# Side-chain recognition between a minibinder and an FGGY family carbohydrate kinase

The target, a bacterial FGGY family carbohydrate kinase: RDSRTAPAIDAVHSRVPAAELYAATGLQRLPFNTVYQLAEDQLAGRLEGIDRFLLIPDLITYWLTGRQFSERTNASTTALFNVHTGEWDDALIERVGLPRGIFPELVSAGSAVGGLLPAIGSRIGLPGLEVST

The starting minibinder: GRKEFSFSAKLPEEPDEDYMEALELHIEISEMVDPNNVQVYLKGGRITIKVNYEDNEELFEKLKRLKDILQRR

All structures and binding effects described here are model predictions, not experimental findings.

## The binder's first helix, second strand and connecting loop

The first mutant changes binder Arg2 to Leu, Leu23 to Tyr, Asp34 to Thr and Val38 to Ile. Helical Leu23 rests on target Ile60, Trp63 and Leu64, and Val38 on target Ile56; the others contribute little contact. The predicted verdict is an impaired binder. Ile38 keeps its partner, but Tyr23 loses target Ile60, perhaps fitting this greasy patch less well.

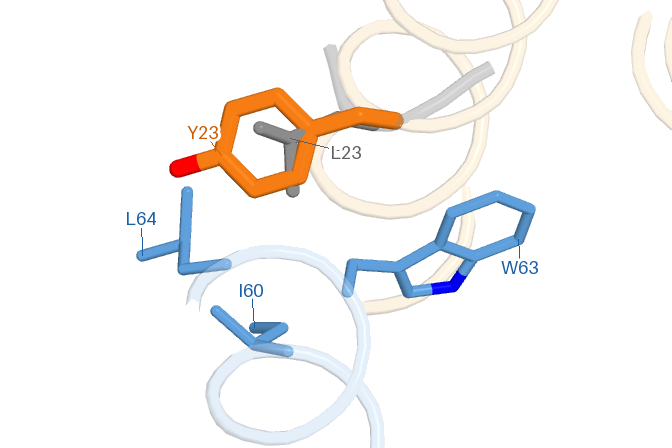
Binder Leu23 to Tyr beside target Ile60, Trp63 and Leu64, with the old side chain gray, the new one orange and target residues blue. The close-ups each come from a single predicted structure, whose polar contacts are dashed; some don't hold up in repeat predictions, and the text doesn't count them.

The starting design remains the parent sequence for Val38 to Leu, Lys43 to Glu, Lys50 to Leu and Leu70 to Met. Lys50, on the third strand, forms a salt bridge with target Asp41; the others touch target Ile56, Gly49 and Ile50, and Trp63, respectively. The computed annotation is strongly affinity-reducing. Only position 50 gives up its partner, making the lost charge pair the likeliest cause.

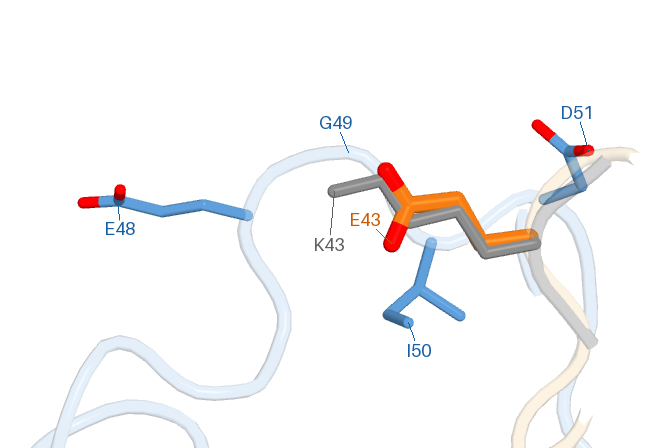
Binder Lys43 to Glu near target Glu48, Gly49, Ile50 and Asp51.

Next come Asn36 to His and Leu70 to Ile. Asn36, in a binder loop, hydrogen-bonds to target Thr34 and the backbone of Thr77, while Leu70 meets target Trp63. In this binder, the pair reduces predicted binding. Ile70 holds its contact, but His36 loses the bonds to target Thr34, suggesting that a compact amide suits this site better than a ring.

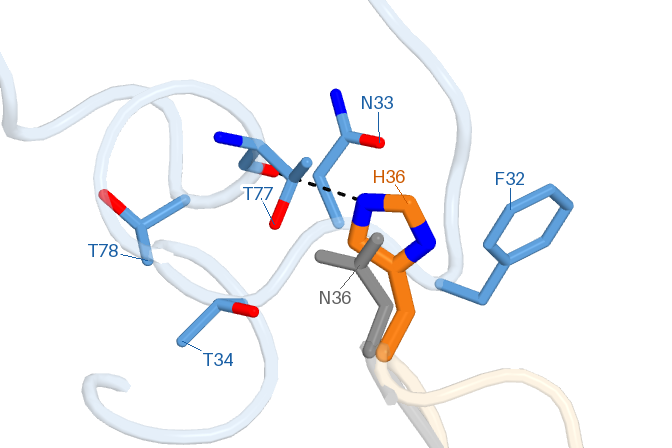
Binder Asn36 to His among target Phe32, Asn33, Thr34 and Thr77.

## Around target Trp63 and Tyr62

Consider Tyr19 to Trp with Asn52 to Ser. Tyr19, on the first helix, lies against target Trp63 and Ile120 and hydrogen-bonds to the Trp63 backbone; Asn52 only grazes target Gln37. The change is expected to hurt binding. Ser52 gains a hydrogen bond to target Arg4, but Trp19 loses both the backbone bond and target Ile120. A larger ring probably cannot replace the tyrosine hydroxyl.

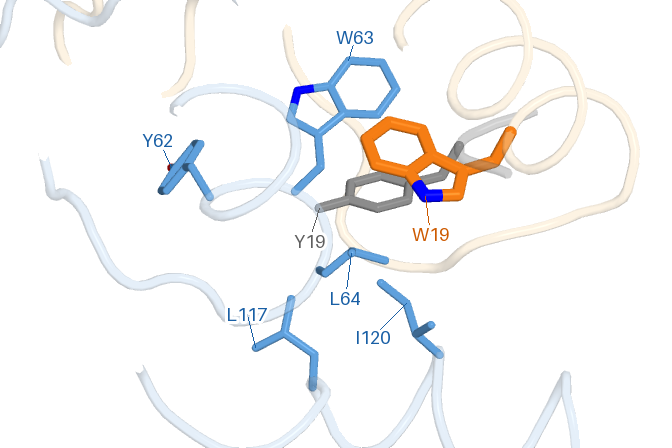
Binder Tyr19 to Trp beside target Tyr62, Trp63 and Ile120.

Another mutant combines Tyr19 to Val, Ile27 to Pro, Asp34 to Phe and Leu42 to Arg. Besides the Tyr19 contacts, this involves Ile27 on target Ile60, Asp34 near target Phe32, and Leu42 among target Arg52, Leu54, Tyr62 and Gln68. It is a heavy loser for predicted binding. The binder shifts, and although Arg42 pairs with target Asp51 and Phe34 reaches target Ile56, Val19 and Pro27 disengage. Proline may also distort the helix.

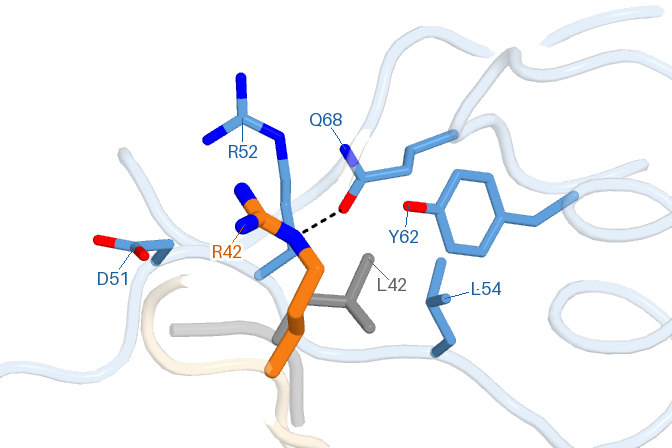
Binder Leu42 to Arg among target Asp51, Arg52, Tyr62 and Gln68.

Asp16 to Tyr, Glu17 to Ala, Asn36 to Ser and Leu42 to Ala follow. The two acids skim target Arg123, Asn36 bonds to target Thr34 and Thr77, and Leu42 occupies the pocket by target Tyr62. Per the model, binding moves downward. Ser36 loses the hydrogen bonds and Ala42 keeps only its backbone pairing, so both side chains are probably too short.

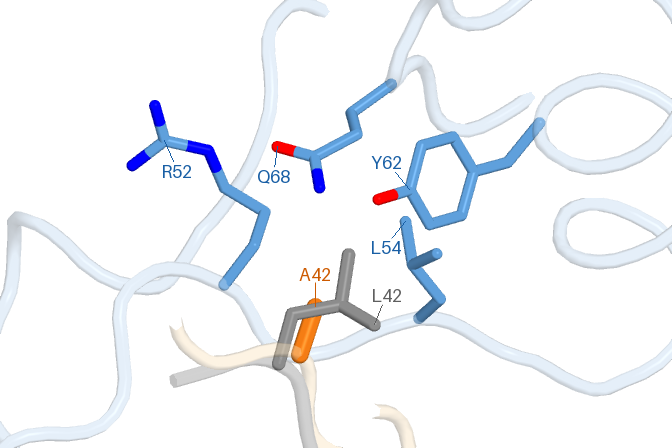
Binder Leu42 to Ala facing target Arg52, Leu54, Tyr62 and Gln68.

## The paired strands and target Asp41

Val40 to Gln and Tyr41 to His alter the binder strand that pairs with the target's own. Val40 contacts target Leu54 and Leu59; Tyr41 lies among target Leu38, Leu47, Ile50 and Phe53 and hydrogen-bonds to Asp41. The modelled verdict is a severely impaired binder. His41 keeps that bond but loses both leucines, while Gln40, despite bonding to the target Leu54 backbone, brings a polar group into greasy surroundings. Either could be costly.

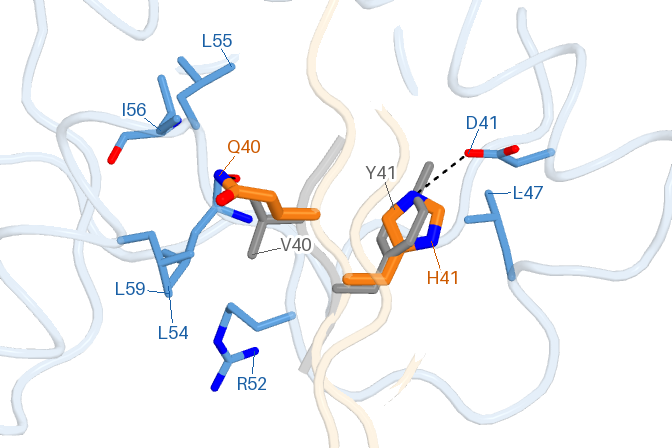
Binder Tyr41 to His and Val40 to Gln near target Asp41, Leu47, Leu54 and Leu59.

The next mutations are Glu17 to Tyr, Leu23 to Met, Pro35 to Gly and Asn36 to Ile. The original residues lie, respectively, by target Arg123, the Ile60 patch, Pro57, and Thr34 and Thr77. The predicted annotation is affinity-reducing. Met23 loses target Ile60, Gly35 leaves target Pro57, and Ile36 retains only target Phe32. The binder loop probably suffers from added flexibility and missing hydrogen bonds.

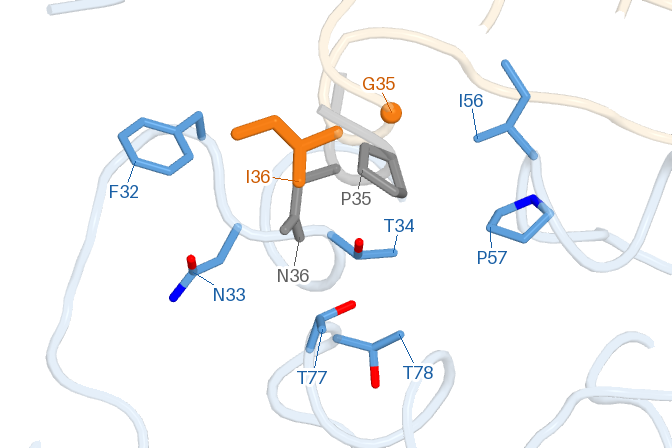
Binder Asn36 to Ile and Pro35 to Gly near target Phe32, Thr34, Pro57 and Thr77.

Asp16 to Gln accompanies Lys50 to Asn, replacing a marginal contact with target Arg123 and the salt bridge to target Asp41. In this binder, the pair sharply reduces predicted binding. Gln16 stays marginal, and Asn50 finds no stable partner. The bridge appears valuable even though the lysine sits near the like charge of target Arg46.

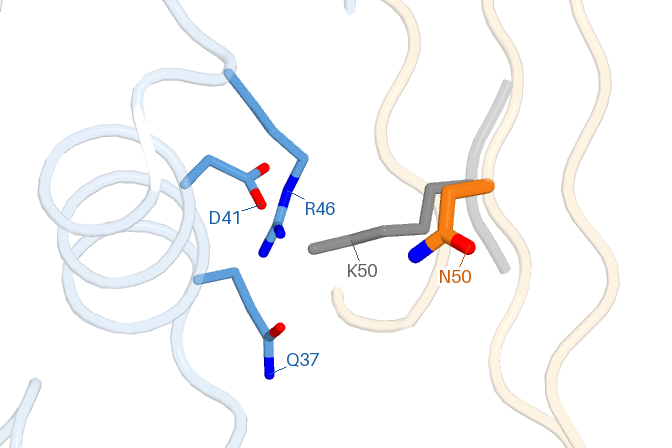
Binder Lys50 to Asn opposite target Gln37, Asp41 and Arg46.

Take Arg2 to Lys, Leu23 to Phe, Leu42 to Ala and Lys50 to His. Arg2 has no steady partner, while the others engage the target's Ile60 patch, Tyr62 pocket and Asp41. The combination is expected to hurt binding badly. Phe23 preserves its contacts, but Ala42 vacates the pocket and His50 disengages. Position 50 seems to need both length and positive charge.

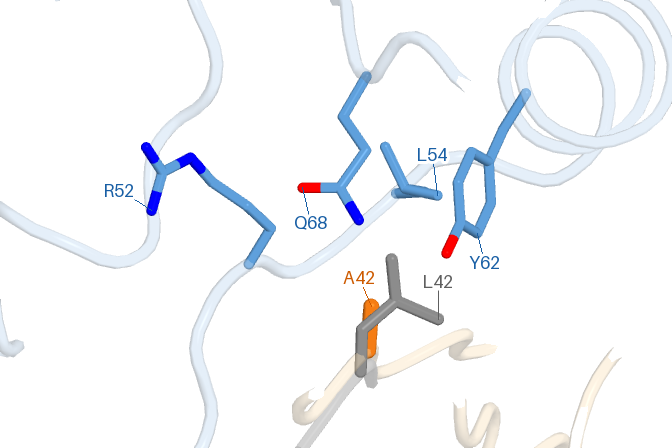
Binder Leu42 to Ala beside target Arg52, Leu54, Tyr62 and Gln68.

## The interface rim and the pocket beside the strands

Glu4 to Arg and Pro15 to Val affect a binder strand position with no lasting contact and a loop position resting on target Leu117, Ala119 and Ile120. The pair is a winner for predicted binding and becomes the parent sequence. Binder Arg4 forms a salt bridge with target Glu40, despite nearby target Arg4 and Arg46, and Val15 keeps target Ala119 and Ile120. The new bridge is a plausible cause, though neither mutation is tested alone.

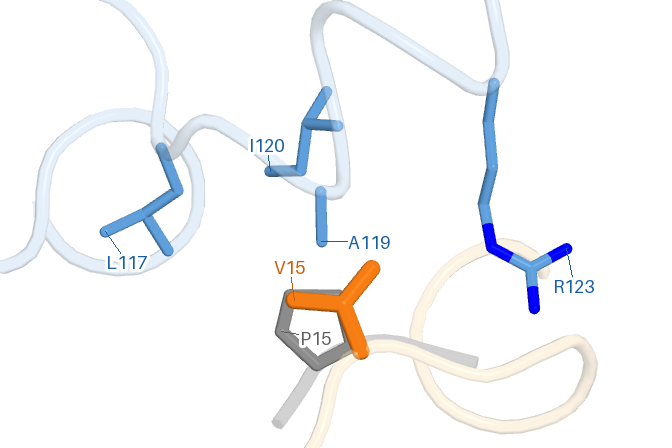
Binder Pro15 to Val beside target Leu117, Ala119, Ile120 and Arg123.

This parent receives Tyr19 to Gly, Pro35 to Leu, Tyr41 to Ala and Leu42 to Ile. The tyrosines hold target Trp63 and the groove by Asp41, Pro35 meets target Pro57, and Leu42 now touches target Arg52 and Gln68. Per the model, binding moves steeply downward. Leu35 and Ile42 find new neighbors, but Gly19 scarcely reaches target Trp63 and Ala41 keeps only target Ile50. Removing both rings probably outweighs the gains.

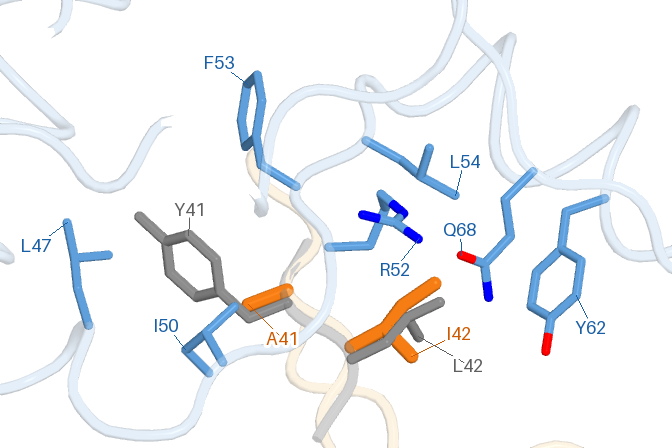
Binder Leu42 to Ile and Tyr41 to Ala near target Leu47, Ile50, Phe53 and Tyr62.

Glu31 to Gly is paired with Leu42 to Phe. Helical Glu31 has no regular partner, and Leu42 lies on target Arg52 and Gln68. The computed verdict is a roughly equivalent binder, so the parent sequence stays. Phe42 trades target Gln68 for Leu54, Leu59 and Tyr62. The ring seems tolerated, and any benefit might be masked by glycine loosening the helix.

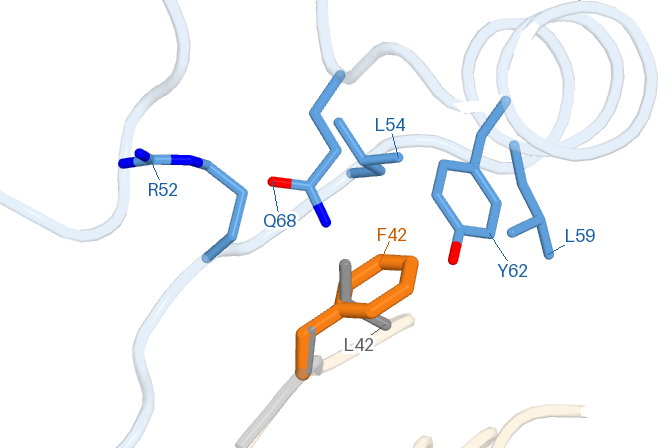
Binder Leu42 to Phe among target Arg52, Leu54, Leu59 and Tyr62.

Tyr19 to Met and Val40 to Trp replace the binder residues on target Trp63 and Ile120 and on target Leu54 and Leu59. The predicted annotation is strongly affinity-reducing. Met19 touches target Trp63 without a hydrogen bond. Trp40 reaches target Tyr62, but binder Ile47 and Leu70 lose their contacts, which suggests crowding.

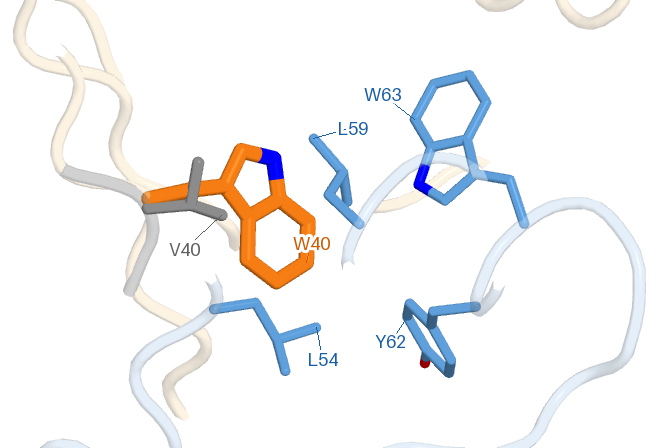
Binder Val40 to Trp among target Leu54, Leu59, Tyr62 and Trp63.

## The binder's opening segment and the hydrophobic center

Arg2 to Lys and Leu11 to Phe change residues that, in this parent, merely brush the target, at Asp2 and Arg4 and at Tyr62, respectively. In this binder, they do not appreciably alter predicted binding and are not retained. Lys2 makes no steady contact, while Phe11 settles on target Tyr62 and Trp63. Extra contact at this edge apparently brings little.

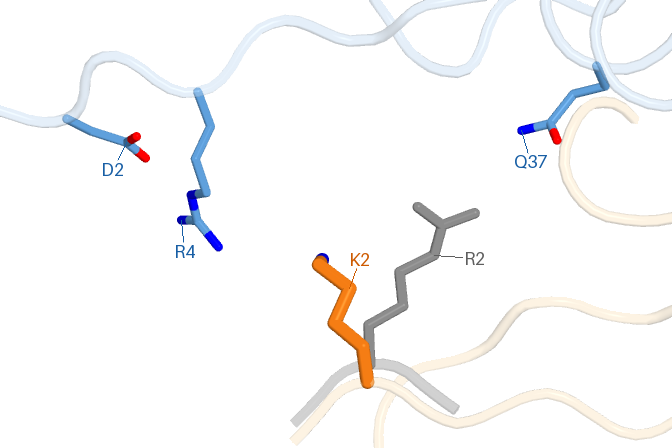
Binder Arg2 to Lys near target Asp2, Arg4 and Gln37.

Now consider Leu11 to Pro, at that light contact with target Tyr62, together with Tyr19 to Ile, at the hydrogen bond to target Trp63. These are expected to hurt binding greatly. Pro11 stays peripheral, and Ile19 loses hold of the target. Like valine, it probably lacks the reach, and it has no hydroxyl.

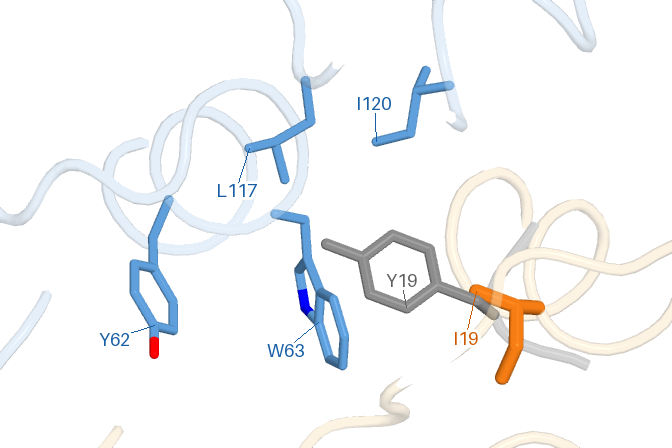
Binder Tyr19 to Ile facing target Tyr62, Trp63 and Ile120.

A further mutant carries Leu11 to Val, Glu17 to Tyr, Asn36 to Phe and Tyr41 to Leu. Leu11 skims target Tyr62, Glu17 now forms a salt bridge with target Arg123, and Asn36 and Tyr41 bond to target Thr34, Thr77 and Asp41. It is a loser for predicted binding. All these polar links disappear, although Leu41 still meets target Leu47, Ile50 and Phe53. Hydrophobic contact alone seems insufficient.

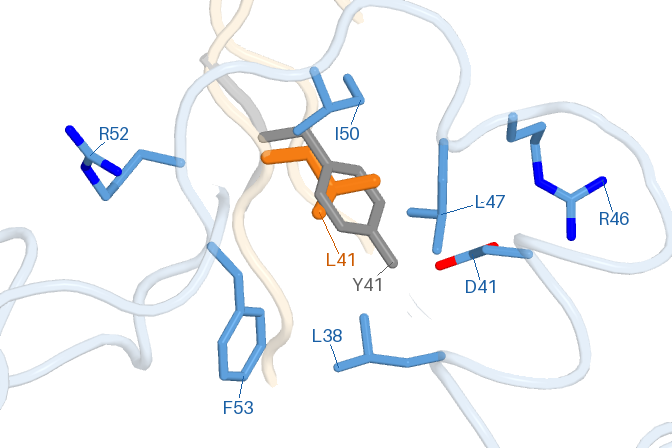
Binder Tyr41 to Leu among target Asp41, Leu47, Ile50 and Phe53.

Binder Arg4 to Met, Pro12 to Ala, Tyr41 to Phe and Leu70 to Phe come next. Arg4 pairs with target Glu40, Tyr41 bonds to target Asp41, and Pro12 and Leu70 flank target Trp63. Per the model, binding moves downward. Both phenylalanines preserve the packing, but the salt bridge, the hydroxyl's bond and the contact from position 12 vanish. Each loss may contribute.

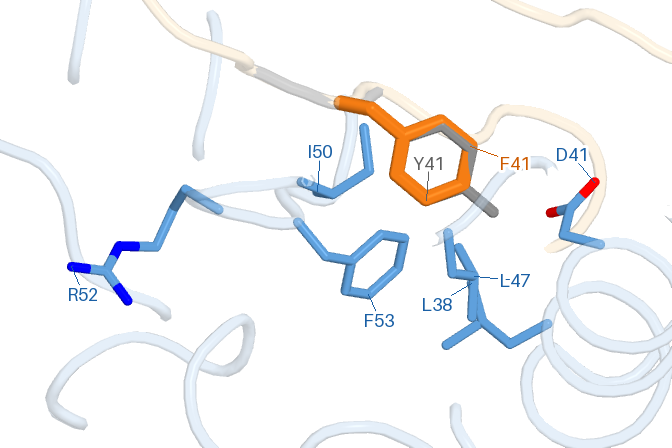
Binder Tyr41 to Phe among target Leu38, Asp41, Leu47, Ile50 and Phe53.

Lys3 to Gln, His26 to Thr and Glu28 to Gln are combined with Leu42 to Phe. Lys3 grazes target Arg4, helical His26 lies on target Leu59 and Trp63, Glu28 is unengaged, and Leu42 meets target Arg52 and Gln68. The predicted verdict is an improved binder, and all four mutations are kept. Thr26 adds target Ile56 and Ile60 and hydrogen-bonds to Trp63, while Phe42 reaches target Leu54 and Tyr62. Since Phe42 appeared earlier in a neutral mutant, the snug fit of Thr26 is an attractive explanation, but it is not isolated.

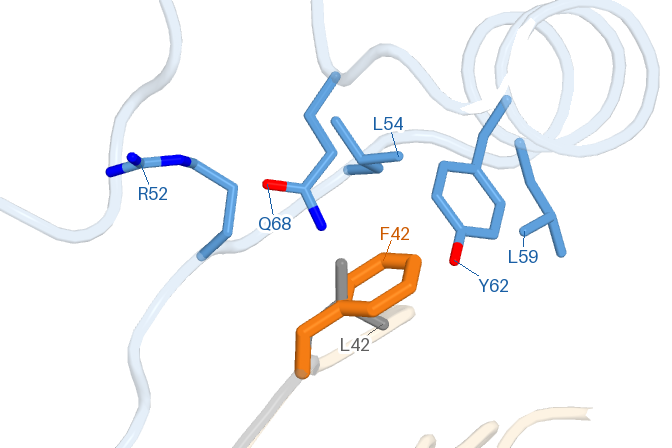
Binder Leu42 to Phe against target Arg52, Leu54 and Tyr62.

## The assembled interface

The best design carries Lys3 to Gln, Glu4 to Arg, Pro15 to Val, His26 to Thr, Glu28 to Gln and Leu42 to Phe. It is predicted to bind far better than the starting design, with a confidently modelled interface.

Its sequence: GRQRFSFSAKLPEEVDEDYMEALELTIQISEMVDPNNVQVYFKGGRITIKVNYEDNEELFEKLKRLKDILQRR

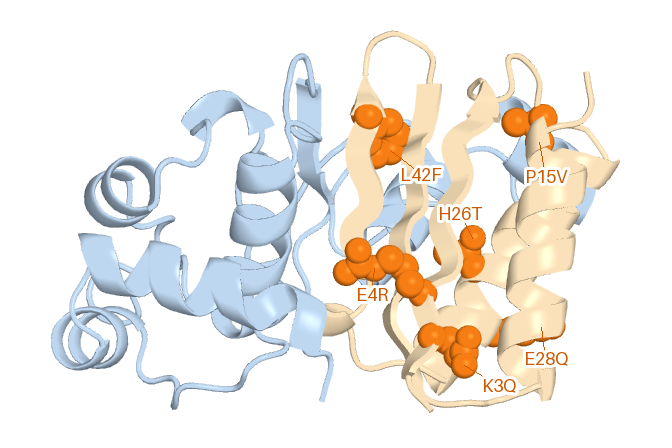
The final complex, with the target pale blue, the binder pale orange and side chains that differ from the start as orange spheres.

The predictions favor a binder strand that pairs its backbone with target Asp51, Arg52 and Leu54. It should carry a small hydrophobic valine at 40, tyrosine at 41 to combine packing with a bond to target Asp41, and phenylalanine or leucine at 42. On the binder helix, they favor Tyr19, Leu23 and Thr26 around target Trp63, joining hydrophobic cover with well-placed hydroxyls. Binder Asn36 supplies hydrogen bonds to target Thr34 and Thr77, while binder Lys50 and Arg4 answer target Asp41 and Glu40.

Because the mutations come in groups, these preferences are inferences. The predictions argue most consistently against removing the charge at binder position 50, replacing Tyr19, Asn36 or Tyr41, putting a bulky or polar side chain at 40, and shrinking 42 to alanine.